The target is acyl-coenzyme A thioesterase THEM4 from Pseudomonadota.

Target sequence: MDAAFQDFYAEKFSHCHGCGKNNPAGHHLKSRWDGDDTIARFLPKPEYSGGVPDHVYGGLIASLLDCHGAASAAAFAHRAQNREMGSEGEPIRYVTASLKVDFRRPTPMGIELVIKGKLRSMDERKVWVDLTLSANGEVCASGEMLAVRYRQ

Starting minibinder sequence: SDDFDFSSAEGPFATFKFTDANGKTRRFKGVLFKDKNGKTKLAVRDEKTGEVYVFPNMHAMMFHFLPNIHEGSFEMEPPEPFLDMMMKFFFFS

Every structure and effect on binding reported here comes from computation, not experiment.

The first variant carries Gly72Gln, at a binder strand position whose backbone hydrogen-bonds to that of target Phe103. The substitution is annotated as affinity-reducing in the prediction, so the starting design remains the incumbent. Gln72 keeps the bond, but binder His70 loses its backbone pairing with target Arg105, suggesting that a side chain here disturbs the adjoining loop.

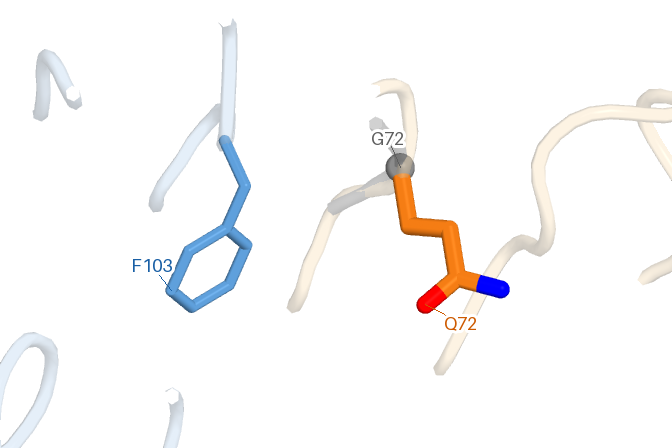
Gly72Gln beside target Phe103, with the old side chain gray, the new one orange and target residues blue. Here and below, any dashes link polar atoms that lie close in one sampled model; some don't hold up in repeat predictions, and the text doesn't count them.

Met86Ile alters a residue in the binder's second helix that rests against target Val95, Ala97 and Val148. It is predicted to render the binder more potent and is carried forward. Ile86 makes no consistent contact with the target, so the contacts do not explain the gain.

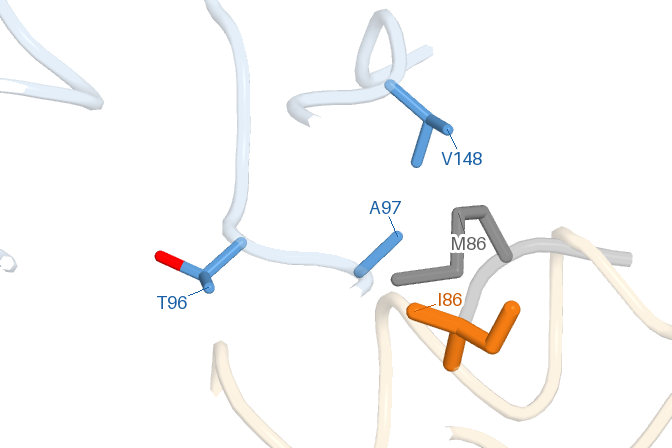
Met86Ile near target Thr96, Ala97 and Val148, with the old binder laid onto the new pose.

Glu75Trp replaces a binder strand residue lying against target Lys100. The predicted call is reduced binding, and the incumbent stands. Trp75 still meets that lysine, while binder Asn68 loses its hold on target Gly50. Removing a negative charge beside a positive one may contribute.

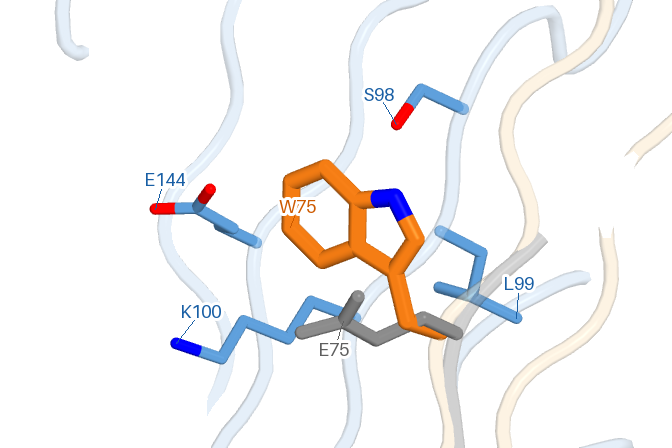
Glu75Trp with target Ser98, Leu99, Lys100 and Glu144.

The next variant is His59Phe/Leu66Val/Ile69Phe/Ile86Glu. In the binder's first helix, His59 hydrogen-bonds to target Asp66, and Leu66 to the backbone of target Gly58 and Gly59. Loop residue Ile69 touches target Phe103, and Ile86 has no steady partner. The computed verdict is strongly unfavorable. The pose shifts and those hydrogen bonds disappear. Phenylalanine cannot replace histidine's polar interaction and valine may fit less well, although no substitution is isolated.

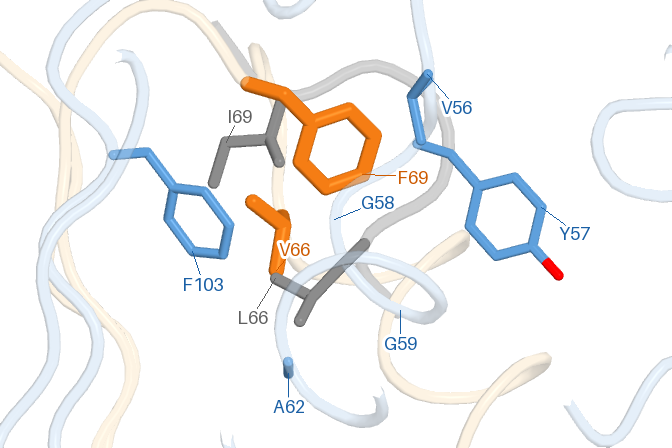
Leu66Val and Ile69Phe near target Gly58, Gly59 and Phe103.

Pro67Lys/Ile69Met/Glu71Leu/Met87Glu changes the binder's loop and second helix. Pro67 contacts target Tyr57, Ile69 meets target Phe103, Glu71 grazes target Phe103 and Arg104, and Met87 lies on target Val95 and Arg149. With this set, predicted binding gets better, and the variant becomes the incumbent. Lys67 adds a backbone hydrogen bond to target Gly58, Leu71 settles against target Arg104 and Arg105, Met69 keeps its predecessor's contact, and Glu87 only brushes target Arg151. Lysine supplies a backbone NH that proline lacks, which may account for part of the gain.

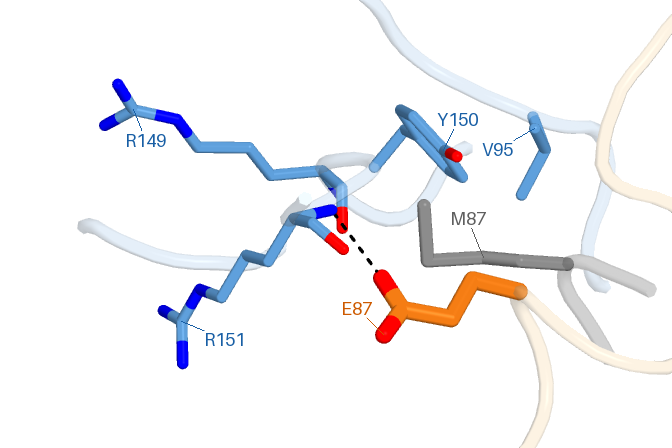
Met87Glu with target Val95, Arg149, Tyr150 and Arg151.

Leu66Phe/Lys67Ile/Asp84Glu/Phe90Tyr alters both binder residues bonded to target Gly58, along with Asp84, which forms a salt bridge with target Arg125, and Phe90, which skims target Val95 and Thr96. The calculation places it far below the incumbent. No reliable pose emerges, so crowding near the target's glycines is only a conjecture.

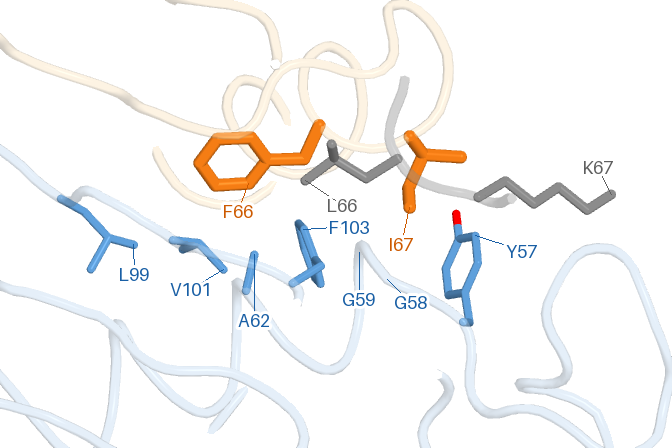
Leu66Phe and Lys67Ile near target Tyr57, Gly58, Gly59 and Phe103.

In Met58His/Phe74Glu, binder helix residue Met58 scarcely reaches target Asp66, whereas strand residue Phe74 covers target Leu99 and Val101 and pairs with the latter's backbone. The predicted annotation is strongly affinity-reducing. The binder cannot be placed with confidence. Putting a charge against that hydrophobic patch is a plausible cause, though Met58His may share responsibility.

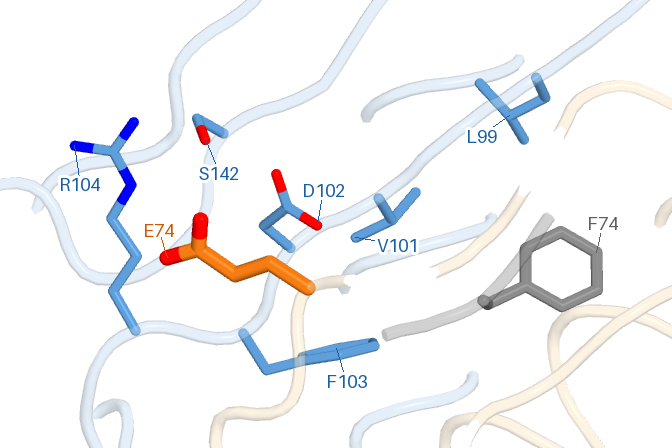
Phe74Glu near target Leu99, Val101 and Phe103, with the variant laid onto the earlier pose.

Lys67Arg exchanges the binder loop residue that touches target Tyr57 and bonds to target Gly58. It is expected to leave the binder about equally potent, and lysine is retained. Arg67 trades the backbone bond for a hydrogen bond to the tyrosine, and the two effects may roughly cancel.

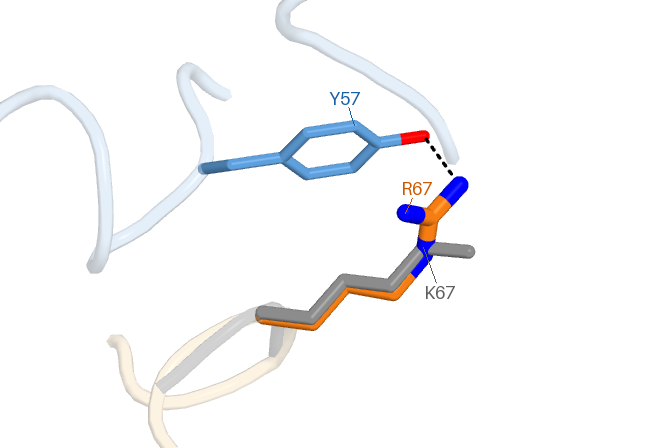
Lys67Arg beside target Tyr57.

Met58Leu/Leu71Phe/Met76Arg/Glu77Ala includes binder strand residue Met76, which lies along target Thr96, Ala97 and Ser98. Leu71 contacts target Arg104 and Arg105, while Met58 and Glu77 make only glancing contact. The predicted call is sharply reduced binding. Arg76 bonds to the backbone of target Thr96 but leaves the next two residues, and binder Phe74 loses target Leu99. A charge may suit this site poorly, outweighing the added reach of Phe71 to target Pro106.

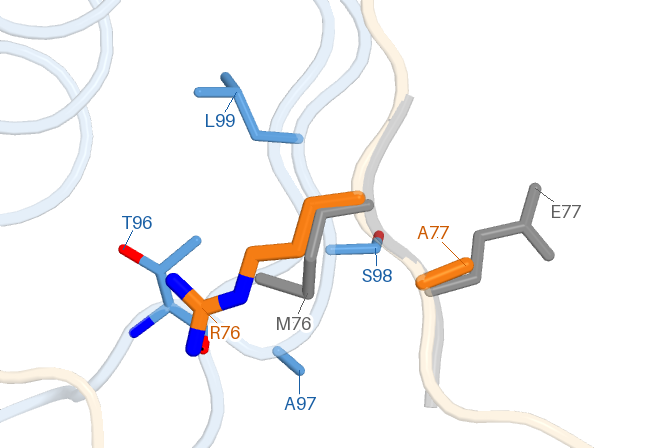
Met76Arg and Glu77Ala along target Thr96 to Leu99.

His70Tyr/Ile86Phe enlarges a binder loop residue touching target His55 and Pro106 and a helix residue that now touches target Ala97 and Val148. The modelled binding verdict is neutral, and the incumbent stays. Both new rings keep the same partners, suggesting that extra bulk is accommodated without benefit.

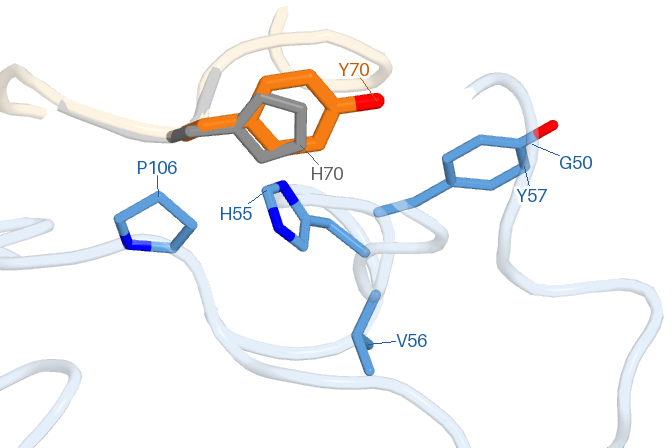
His70Tyr with target His55, Tyr57 and Pro106.

Gly72His/Phe74Ile changes the binder strand residues paired with the backbones of target Phe103 and Val101, respectively. Here predicted binding gets much worse. Both backbone bonds survive, but the pose shifts, Ile74 packs against target Phe103 instead of Leu99 and Val101, and binder His59 loses its bond to target Asp66. Strand pairing alone appears insufficient to keep the first helix seated.

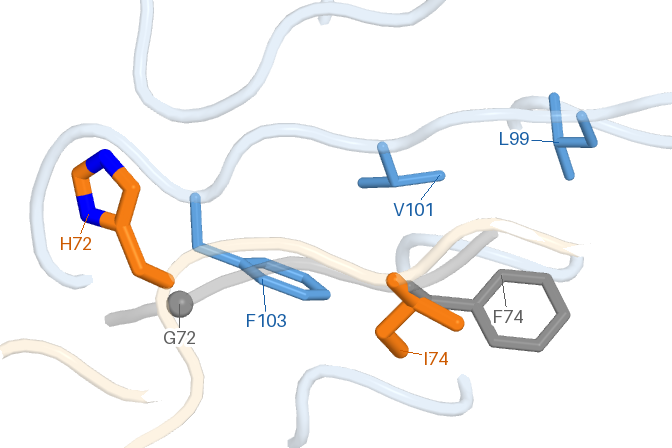
Phe74Ile and Gly72His with target Leu99, Val101 and Phe103.

Lys67Leu/Ser73Gln replaces the binder's lysine beside target Tyr57 and Gly58 and a strand serine in light contact with target Val101 to Phe103. The prediction places the pair far below the incumbent. Without a dependable pose, contacts cannot explain the loss, although the variant containing Lys67Ile also put a hydrophobic residue here and fared similarly.

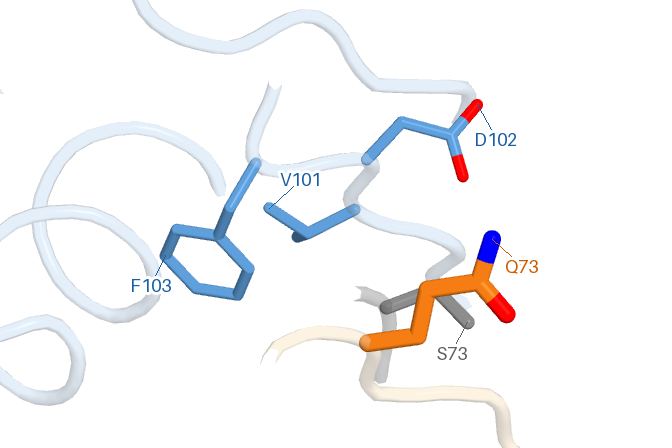
Ser73Gln near target Val101, Asp102 and Phe103, with the variant laid onto the earlier pose.

Lys67Arg/Phe74Leu/Glu77Gln/Glu87Gln revisits the binder's contacts with target Tyr57, Leu99 and Val101, and neutralizes glutamates at the edge of target Ala97 and Arg151. The computed annotation is affinity-reducing. Leu74 keeps target Val101 but not Leu99, Arg67 lacks the backbone bond, and Gln87 gains target Tyr150 and Arg151. Since Lys67Arg alone changes little, the smaller side chain at position 74 is a reasonable suspect.

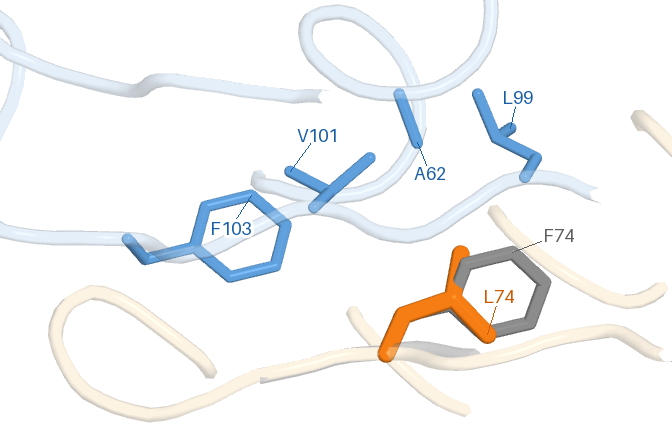
Phe74Leu with target Ala62, Leu99, Val101 and Phe103.

Glu75Gln/Ile86Ser alters the binder's strand contact with target Lys100 and its helix contact with target Ala97 and Val148. The binder is predicted to remain about as potent, and neither substitution is kept. Gln75 stays against the lysine, while Ser86 has no persistent contact. Neither the charge at 75 nor packing at 86 seems essential, so the Glu75Trp penalty more likely reflects bulk or shape.

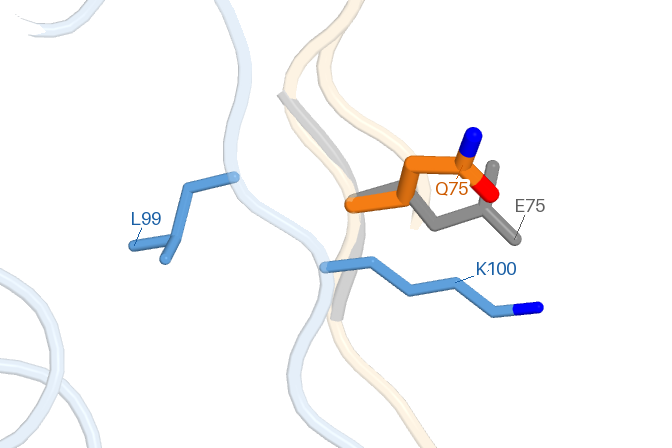
Glu75Gln beside target Leu99 and Lys100.

His70Arg/Ile86Tyr replaces the binder's histidine against target His55 and Pro106 and its isoleucine against target Ala97 and Val148. The predicted call is no real change in binding, leaving the incumbent in place. Arg70 hydrogen-bonds to target Gly50 and His55, and Tyr86 to target Thr96. These bonds may only repay the cost of taking polar groups out of water.

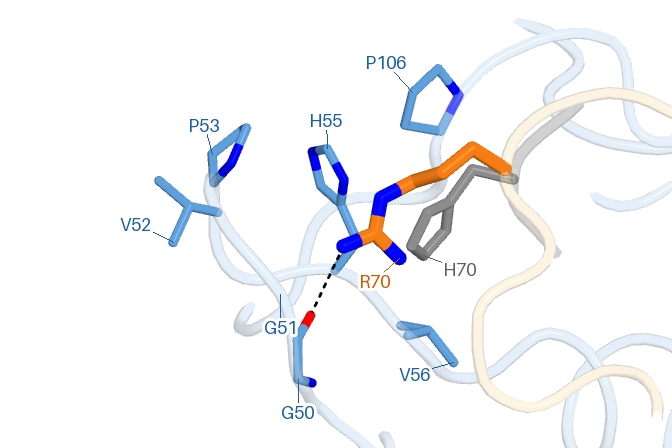
His70Arg near target Gly50, His55 and Pro106.

His59Thr/Lys67Trp/Gly72Ile/Glu75Trp spans the binder's first helix, loop and strand, at residues that engage target Asp66, Tyr57, Phe103 and Lys100, respectively. The predicted verdict is strongly unfavorable, and no trustworthy pose results. Replacing Gly72 and introducing Trp75 are each costly in earlier variants, so several penalties may combine.

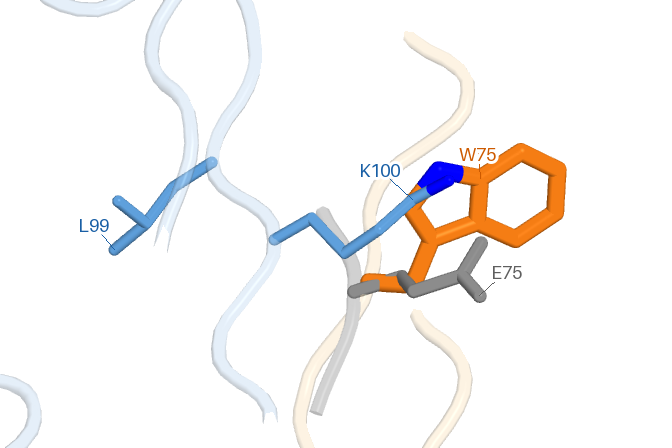
Glu75Trp near target Leu99 and Lys100, with the variant laid onto the earlier pose.

Pro78His/Ile86Met changes a binder strand proline that grazes target Ala97 and Ser98, and restores methionine where isoleucine meets target Ala97 and Val148. For this pair, modelled binding gets better, and both substitutions are carried forward. His78 pairs with the backbone of target Ala97 and hydrogen-bonds to that of Thr96. Binder Glu80 gains a salt bridge with target Arg125, and binder Met76 takes over from Phe74 against target Leu99. Met86 has no stable contact, so extended strand pairing is the likelier explanation, though it is not tested alone.

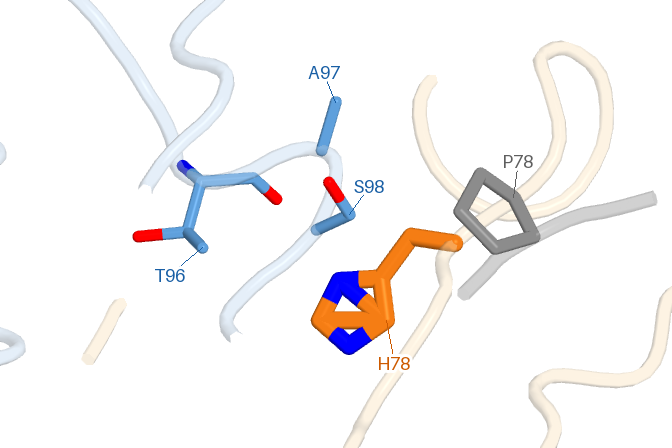
Pro78His with target Thr96, Ala97 and Ser98.

His70Asn/Leu71Val shortens the binder loop residues that contact target His55 and Pro106, and target Arg104 and Arg105, respectively. The calculation places it level with the incumbent, which is retained. Asn70 keeps only the proline contact and Val71 touches the target lightly, implying that close packing here contributes little.

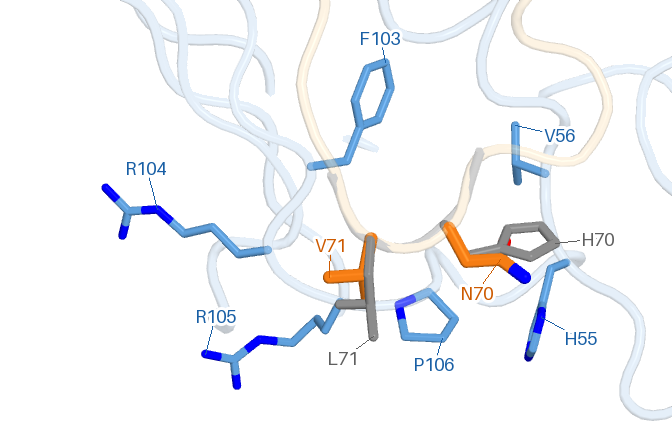
His70Asn and Leu71Val near target His55, Arg104, Arg105 and Pro106.

The best design overall is the Pro78His/Ile86Met variant, which differs from the start by Pro67Lys/Ile69Met/Glu71Leu/Pro78His/Met87Glu. It is predicted to bind far better than the starting design, with a confidently modelled interface.

Final sequence: SDDFDFSSAEGPFATFKFTDANGKTRRFKGVLFKDKNGKTKLAVRDEKTGEVYVFPNMHAMMFHFLKNMHLGSFEMEHPEPFLDMMEKFFFFS

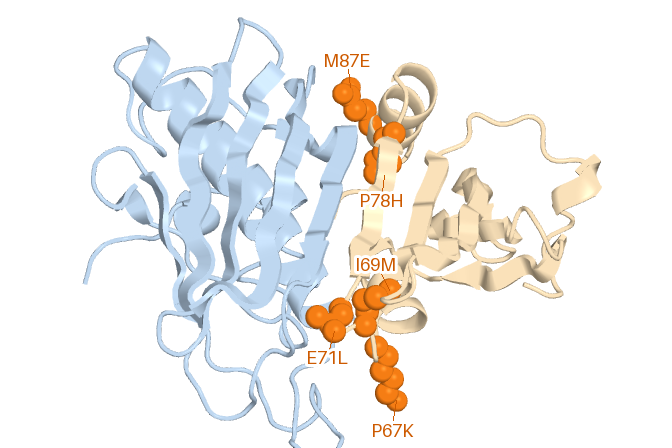
The final complex, with the target pale blue, the binder pale orange and side chains that differ from the start as orange spheres.

The predictions favor a binder whose strand pairs with the target's, joining binder positions 72, 74, 76 and 78 to the backbones of target Phe103, Val101, Leu99 and Ala97. The preferred residues are glycine at 72, phenylalanine at 74, an uncharged, flexible methionine at 76, and a residue able to donate a backbone hydrogen bond, such as histidine, at 78. A second anchor joins binder His59 to target Asp66 and seats binder Met62, Phe63 and Leu66 against the target helix beginning at Gly58. Beside it, binder position 67 suits lysine or arginine.

Binder positions 70, 71 and 86 tolerate varied side chains, and added contacts at 70 and 86 bring no predicted gain. Single substitutions argue against glutamine at 72 and tryptophan at 75. Combined substitutions argue, less directly, against replacing His59, Leu66 or Phe74, placing a large hydrophobic residue at 67, or introducing arginine at 76.